# Edits to a minibinder against Thini_1903

The target is the YcgL domain-containing protein Thini_1903, from Pseudomonadota.

Target sequence: MQCYVYRSRRKPGSFLFLPEKGNFERVPGVLLKIFGEPEFSFDFELGAERKLMLAVEAPEIRRVMQENGFFLQLPPSEEDKTAAC

Starting binder sequence: GEEIVGDWVITVFLWFNRDRDEGRWYWALVVTARNRRTGEPIYSSPRIPADATEAERRRRVREAVEVLKRFLRELIAAQ

Co-folded model of the target and the binder:
Amino acid sequence: MQCYVYRSRRKPGSFLFLPEKGNFERVPGVLLKIFGEPEFSFDFELGAERKLMLAVEAPEIRRVMQENGFFLQLPPSEEDKTAAC
Amino acid sequence: GEEIVGDWVITVFLWFNRDRDEGRWYWALVVTARNRRTGEPIYSSPRIPADATEAERRRRVREAVEVLKRFLRELIAAQ
Repeated sequence: MQCYVYRSRRKPGSFLFLPEKGNFERVPGVLLKIFGEPEFSFDFELGAERKLMLAVEAPEIRRVMQENGFFLQLPPSEEDKTAAC
Repeated sequence: GEEIVGDWVITVFLWFNRDRDEGRWYWALVVTARNRRTGEPIYSSPRIPADATEAERRRRVREAVEVLKRFLRELIAAQ
């Protein structure tokens, strides 16, 4: 299954996975409002040699994308925010 | 334990796991928010280094849950 990954400037470290490049039709509008303008990052074949540094495994990601039309991954912490020296 | 934010139920799973390809151990953390009405999930699912202390693991759990709760509060407020 091909996976198209988008990142968020508004929510750094958030990633939106789609089964079809540029197809946001199944992503809820309110979710896209919070995510902000999606920036295409890369694509890969889910379950191939490329590894995600995620604890959730490819079969679950595939199931969610097939059922809902997208998969949303949030960052593990808020610490990536801009810090003042 | 389960936490509830509006129509969303947050669950946490944490277990010690092995990467099948590299054989390296890690703590698998999966925090899921699932909408009770739609079944839609949102994930925060980092890998934690195998040598993380119990305190470090608890911190990572709290941080991931807080990120998810903040996102859900924004999502609910925007509806």

Nothing here is measured in a laboratory: the structures and the effect of each edit are computed predictions.

1. What does V67R, in the binder's helix, do to the starting design, which is the first reference? Result: The edit is computed to be strongly unfavorable. Val67 rests against the target's Leu74, Pro75, Ser77 and Glu78, whereas the arginine variant cannot be placed reliably on the target. A long, charged side chain probably suits this partly nonpolar spot poorly, even with a glutamate nearby.

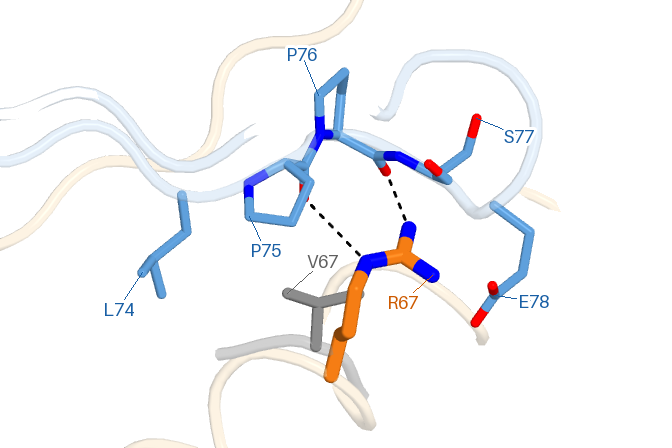
V67R beside target residues Leu74 to Glu78, with the old side chain gray, the new one orange and the target's residues blue. These views use one predicted model apiece and draw its polar contacts as dashes; the text goes by what most predictions agree on, which may be fewer bonds.

2. How does R70M, one turn along the helix, compare with the reference? Result: It is predicted to diminish binding sharply. Arg70 lies against the target's Glu78, and with methionine the binding arrangement becomes uncertain. Methionine is also long and flexible, so the missing positive charge is the likely cause.

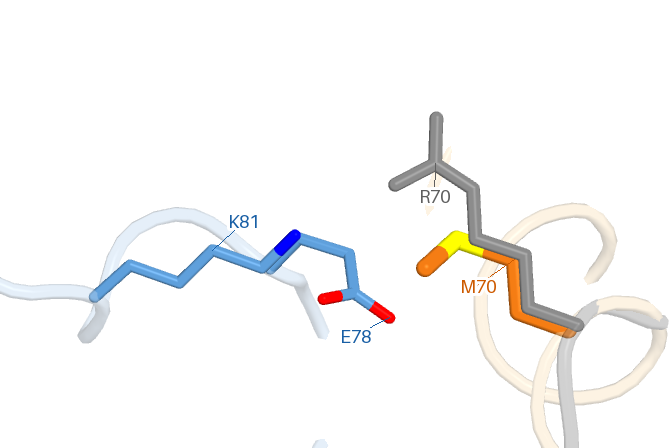
R70M overlaid on the reference pose, with target Glu78 and Lys81.

3. What follows from A78L, at the end of the binder's helix? Result: The modelled interface deteriorates. Ala78 only grazes the target's Val30 and Ile34, while leucine meets Lys33 and Ile34. The binder's Phe71 gains contact with target Leu31, but its Gln79 loses target Val30. This exchange does not clearly explain the decline.

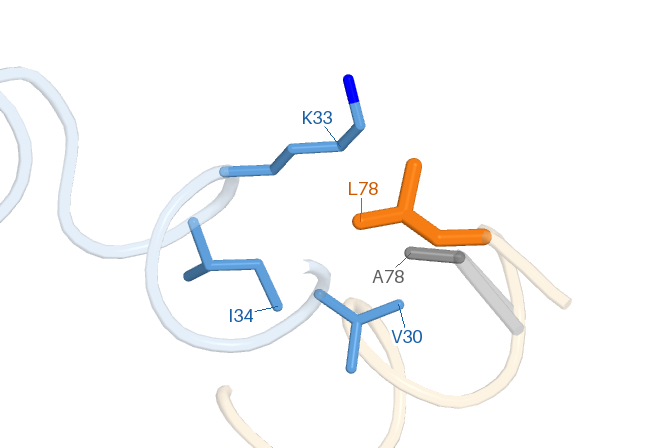
A78L with target Val30, Lys33 and Ile34.

4. How does the helix edit E74S fare? Result: It is heavily disfavored by the calculation. The binder's Glu74 forms a salt bridge with target Lys11 and touches target Ile34; with serine, no dependable complex emerges. Serine presumably lacks both the charge and the reach for that pairing.

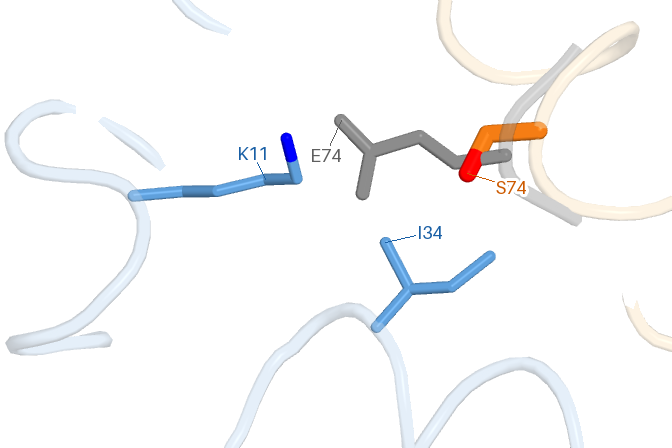
E74S with target Lys11 and Ile34.

5. What is the effect of S45F, in the loop after the binder's fourth strand? Result: Predicted binding falls steeply. Ser45 makes a backbone hydrogen bond with the target's Ala55, touches Val56 and hydrogen-bonds to Gln73. The variant has no convincing docked position, perhaps because a bulky ring cannot fit where the backbones approach so closely.

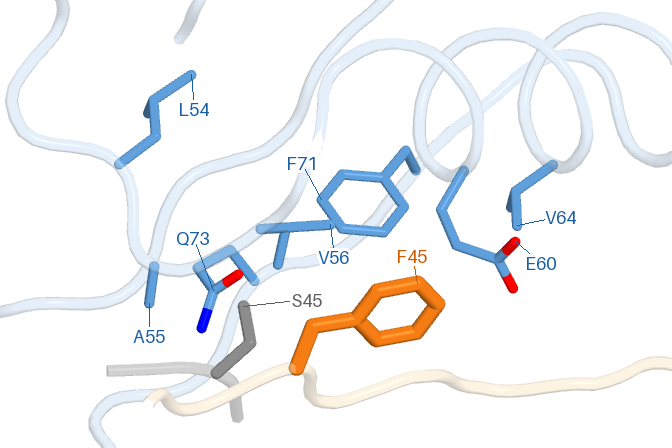
S45F with target residues including Ala55, Val56 and Gln73.

6. Does L68M, in the binder's helix, change anything? Result: The edit is computed to be favorable, and this variant becomes the reference. Both side chains contact target Leu74. The binder's Val67 loses that same partner, and its Ser44 loses a hydrogen bond to the backbone of target Pro75. Flexible methionine may fit Leu74 more comfortably, but the contacts alone do not account for the gain.

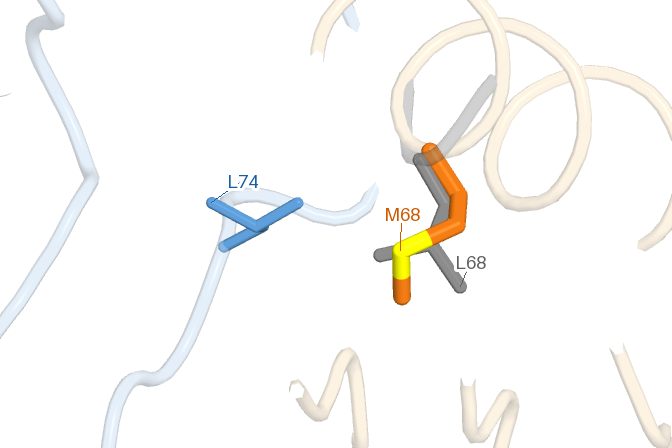
L68M with target Leu74.

7. What happens with Q79F, at the binder's C-terminus? Result: The calculation strongly disfavors it. Gln79 leans on target Val30, and with phenylalanine the binder's placement becomes doubtful. A ring might seem a good partner for valine, and the contacts leave the loss unexplained.

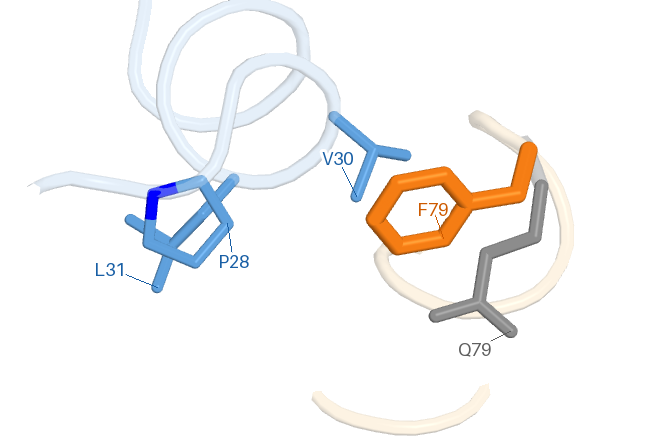
Q79F overlaid on the reference pose, with target Pro28, Val30 and Leu31.

8. How does D21Y, in a binder loop, compare? Result: It is predicted to boost binding greatly and joins L68M in the reference. Asp21 has no lasting contact in the preceding reference, whereas Tyr21 lies against target Lys51, and the binder's Glu22 gains a salt bridge to that lysine. The ring plausibly supports the lysine's hydrocarbon stem while the glutamate pairs with its charged tip.

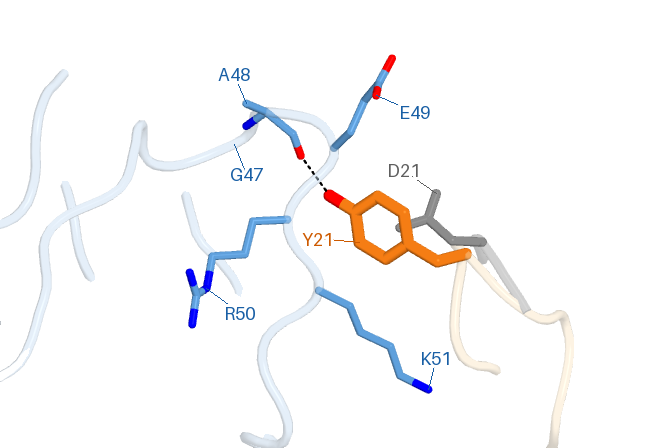
D21Y with target residues Gly47 to Lys51.

9. What does E74Q, an acid-to-amide edit in the binder's helix, do? Result: The modelled interface deteriorates markedly. The salt bridge to target Lys11 becomes a hydrogen bond, and a new contact between binder Arg47 and target Ala55 does not compensate. Since glutamine is nearly the same size as glutamate, the charge itself appears to matter.

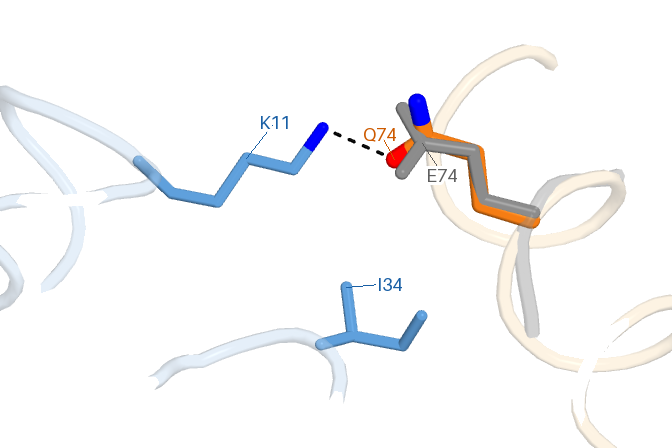
E74Q with target Lys11 and Ile34.

10. What comes of F13R, on the binder's second strand? Result: The modelled interface improves, and the edit is carried forward with D21Y/L68M. Phe13 has no consistent partner on the target, but Arg13 forms a salt bridge with target Glu60. The binder's Ala28 and Arg47 also gain contact with target Ala55, while its Ser45 stops packing there. The added charge pair is the likeliest source of the benefit.

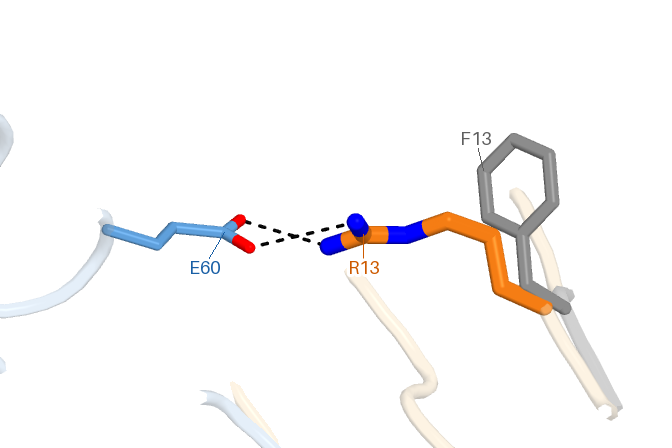
F13R with target Glu60.

11. How does the helix-end edit A78L fare in the present reference? Result: Predicted binding is essentially unchanged, and the edit is not kept. Alanine already touches target Ile34; leucine adds target Lys33, and the binder's Leu75 also reaches Ile34. Together with trial 3, this shows that extra contacts need not improve a prediction, and that an edit's effect can depend on its background.

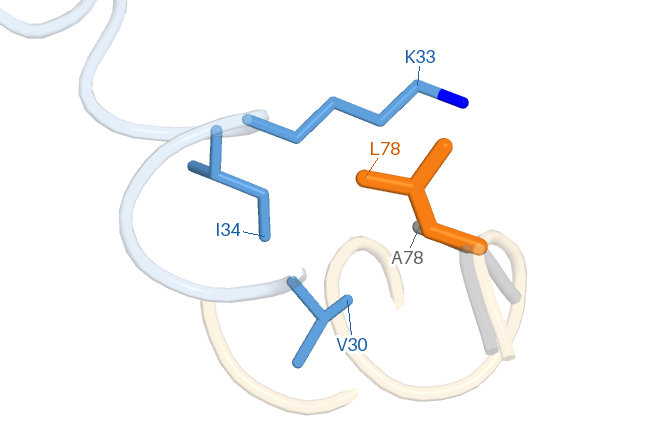
A78L with target Val30, Lys33 and Ile34.

12. What is the outcome of I42K, on the binder's fourth strand? Result: It is computed to be highly unfavorable. Ile42 nestles against the target's Leu72 and Leu74, and the lysine variant yields no trustworthy complex. Placing a charge against two leucines is probably costly.

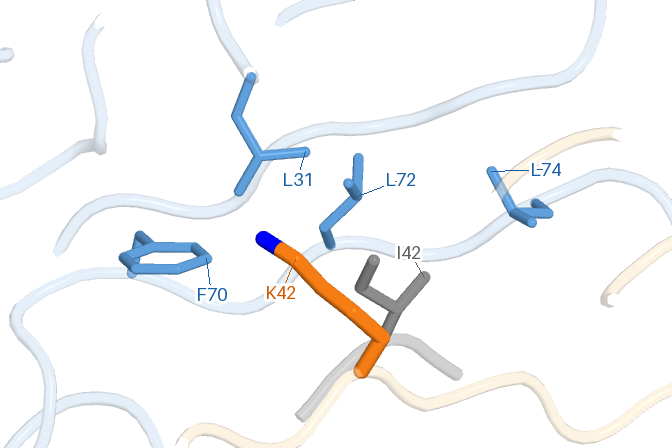
I42K overlaid on the reference pose, with target Leu31, Phe70, Leu72 and Leu74.

13. Where does E74F, in the binder's helix, rank against the reference? Result: The calculation disfavors it by a wide margin. Glu74 pairs with target Lys11 and touches target Ile34, while the variant finds no well-defined position. Phenylalanine could in principle pack against isoleucine but, like serine and glutamine, cannot supply the negative charge this site seems to need.

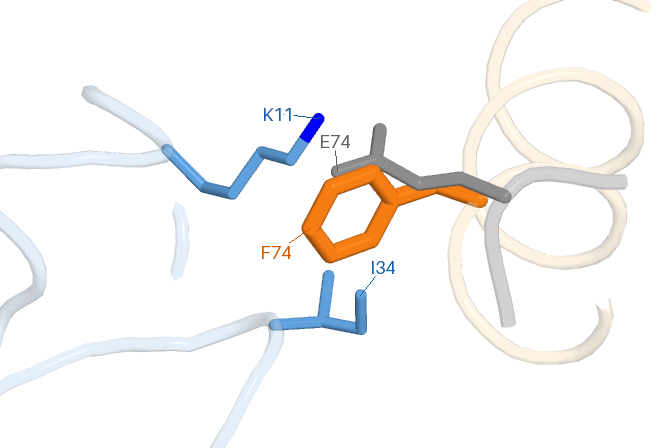
E74F overlaid on the reference pose, with target Lys11 and Ile34.

14. What does R47S do in the loop following the binder's fourth strand? Result: A large drop in binding is predicted. Arg47 hydrogen-bonds to the backbone of the target's Leu52 and Leu54 and lies along Met53, Leu54 and Ala55. Serine merely brushes Met53, and the salt bridge from binder Arg13 to target Glu60 also disappears. Serine seems too short to span this target loop.

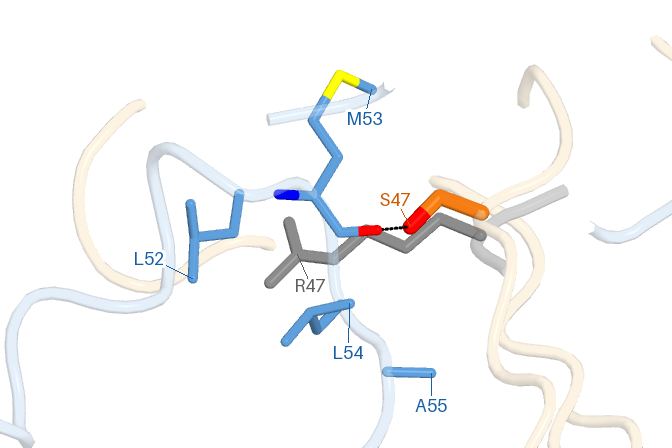
R47S with target residues Leu52 to Ala55.

15. How does R47F fare at the same binder position? Result: It is computed to be unfavorable, though less so than serine. The ring keeps contact with the target's Met53, Leu54 and Ala55 and adds Lys51, but makes none of arginine's hydrogen bonds. Binder Tyr21 also loses its bond to the backbone of target Ala48. The two edits suggest that packing and hydrogen bonding each contribute here.

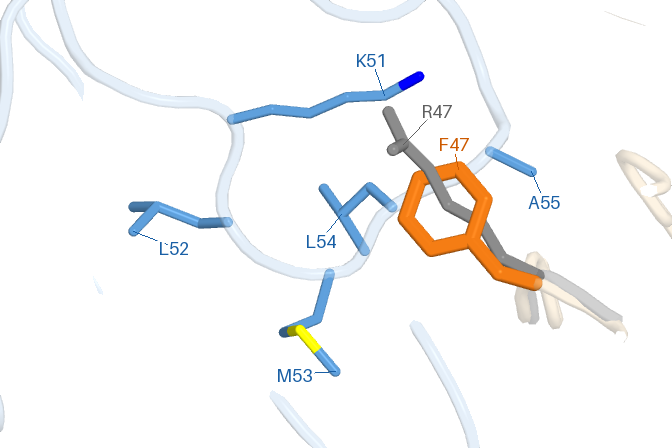
R47F with target residues Lys51 to Ala55.

16. What is the effect of A64W, in the binder's helix? Result: The modelled interface deteriorates severely. Ala64 shares a backbone hydrogen bond with target Pro76, which tryptophan replaces with packing against Pro75, Pro76 and Ser77. Salt bridges form from binder Arg59 and Arg60 to target Glu79 and Asp80, but binder Arg13 loses target Glu60, and binder Tyr21 loses target Ala48 and Lys51. The large ring may shift the binder away from those partners.

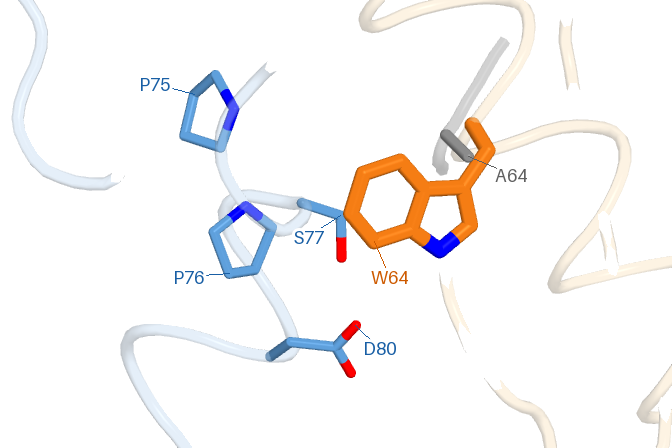
A64W with target Pro75, Pro76, Ser77 and Asp80.

17. What happens with V67F, also in the helix? Result: The edit is computed to be roughly neutral, so valine stays. Contact moves from the target's Ser77 and Glu78 to Pro75, Pro76 and Ser77. Binder Glu40 gains target Pro28, while binder Arg70 loses its salt bridge to target Glu78. Although the reference has changed since trial 1, this hints that arginine's charge matters more there than its bulk.

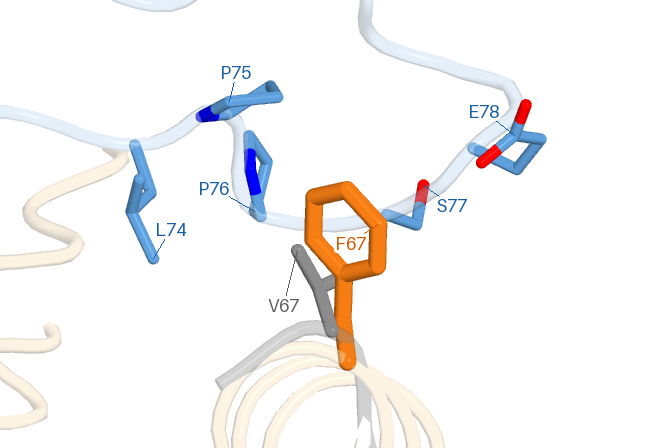
V67F with target residues Leu74 to Glu78.

18. How does Y26L, on the binder's third strand, compare? Result: It is predicted to diminish binding substantially. Tyr26 only skims the target's Leu54, Ala55 and Glu57, and leucine makes no persistent contact, so direct interactions explain little. Nearby contacts rearrange, with binder Ala28 losing target Ala55 and binder Arg47 losing target Met53. The tyrosine may help hold its neighbors in place.

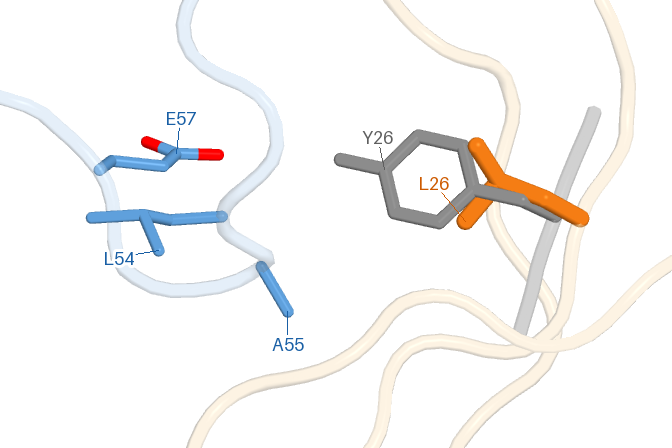
Y26L with target Leu54, Ala55 and Glu57.

19. What follows from L75R, in the binder's helix? Result: The edit is strongly disfavored by the calculation. Leu75 sits against Val30 and Leu31 on a target helix, and with arginine the binder's position is unresolved. This nonpolar patch probably accommodates a charge poorly.

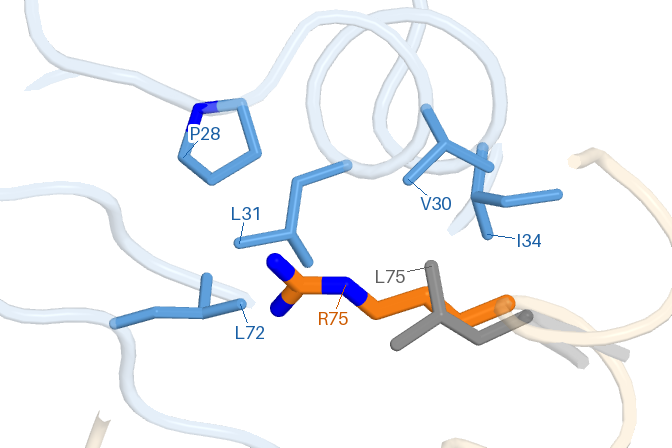
L75R overlaid on the reference pose, with target residues including Val30, Leu31 and Ile34.

The best design overall carries F13R/D21Y/L68M. Its interface is modelled with confidence, and it is predicted to bind far better than the starting design.

Final binder sequence: GEEIVGDWVITVRLWFNRDRYEGRWYWALVVTARNRRTGEPIYSSPRIPADATEAERRRRVREAVEVMKRFLRELIAAQ

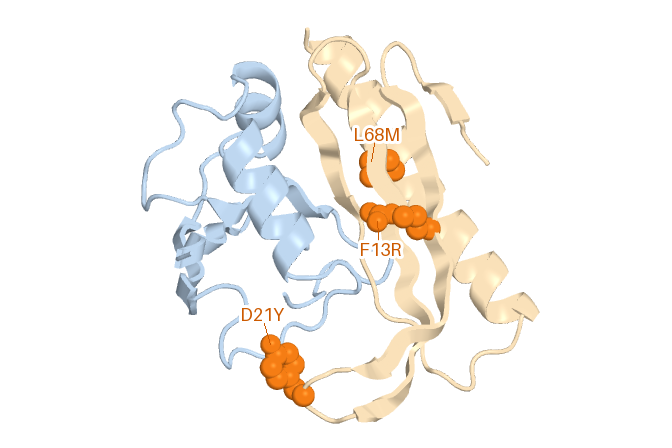
The whole final complex, with the target pale blue, the binder pale orange and the side chains changed by F13R/D21Y/L68M as orange spheres.

Against this target, the predictions favor a nonpolar center. The binder's Ile42, Met68, Phe71 and Leu75 cover the target's Val30, Leu31, Ile34, Leu72 and Leu74, while binder Tyr43 pairs backbone to backbone with the target's strand. Around that center they favor complementary charges: binder Glu74 with target Lys11, binder Arg13 with target Glu60, and binder Arg70 with target Glu78. The target loop from Ala48 to Ala55 is best served by the binder's aromatic Tyr21, with Glu22 alongside, and by Arg47, which both packs and donates hydrogen bonds.

The predictions also favor keeping binder positions 45 and 64 small, and retaining Tyr26 and Gln79 despite their modest contacts. The binder edits to avoid are those that put a positive charge at 42, 67 or 75, remove the charge at 47, 70 or 74, or place a large ring where the backbones meet. Larger nonpolar side chains at 67 and 78 bring no predicted gain.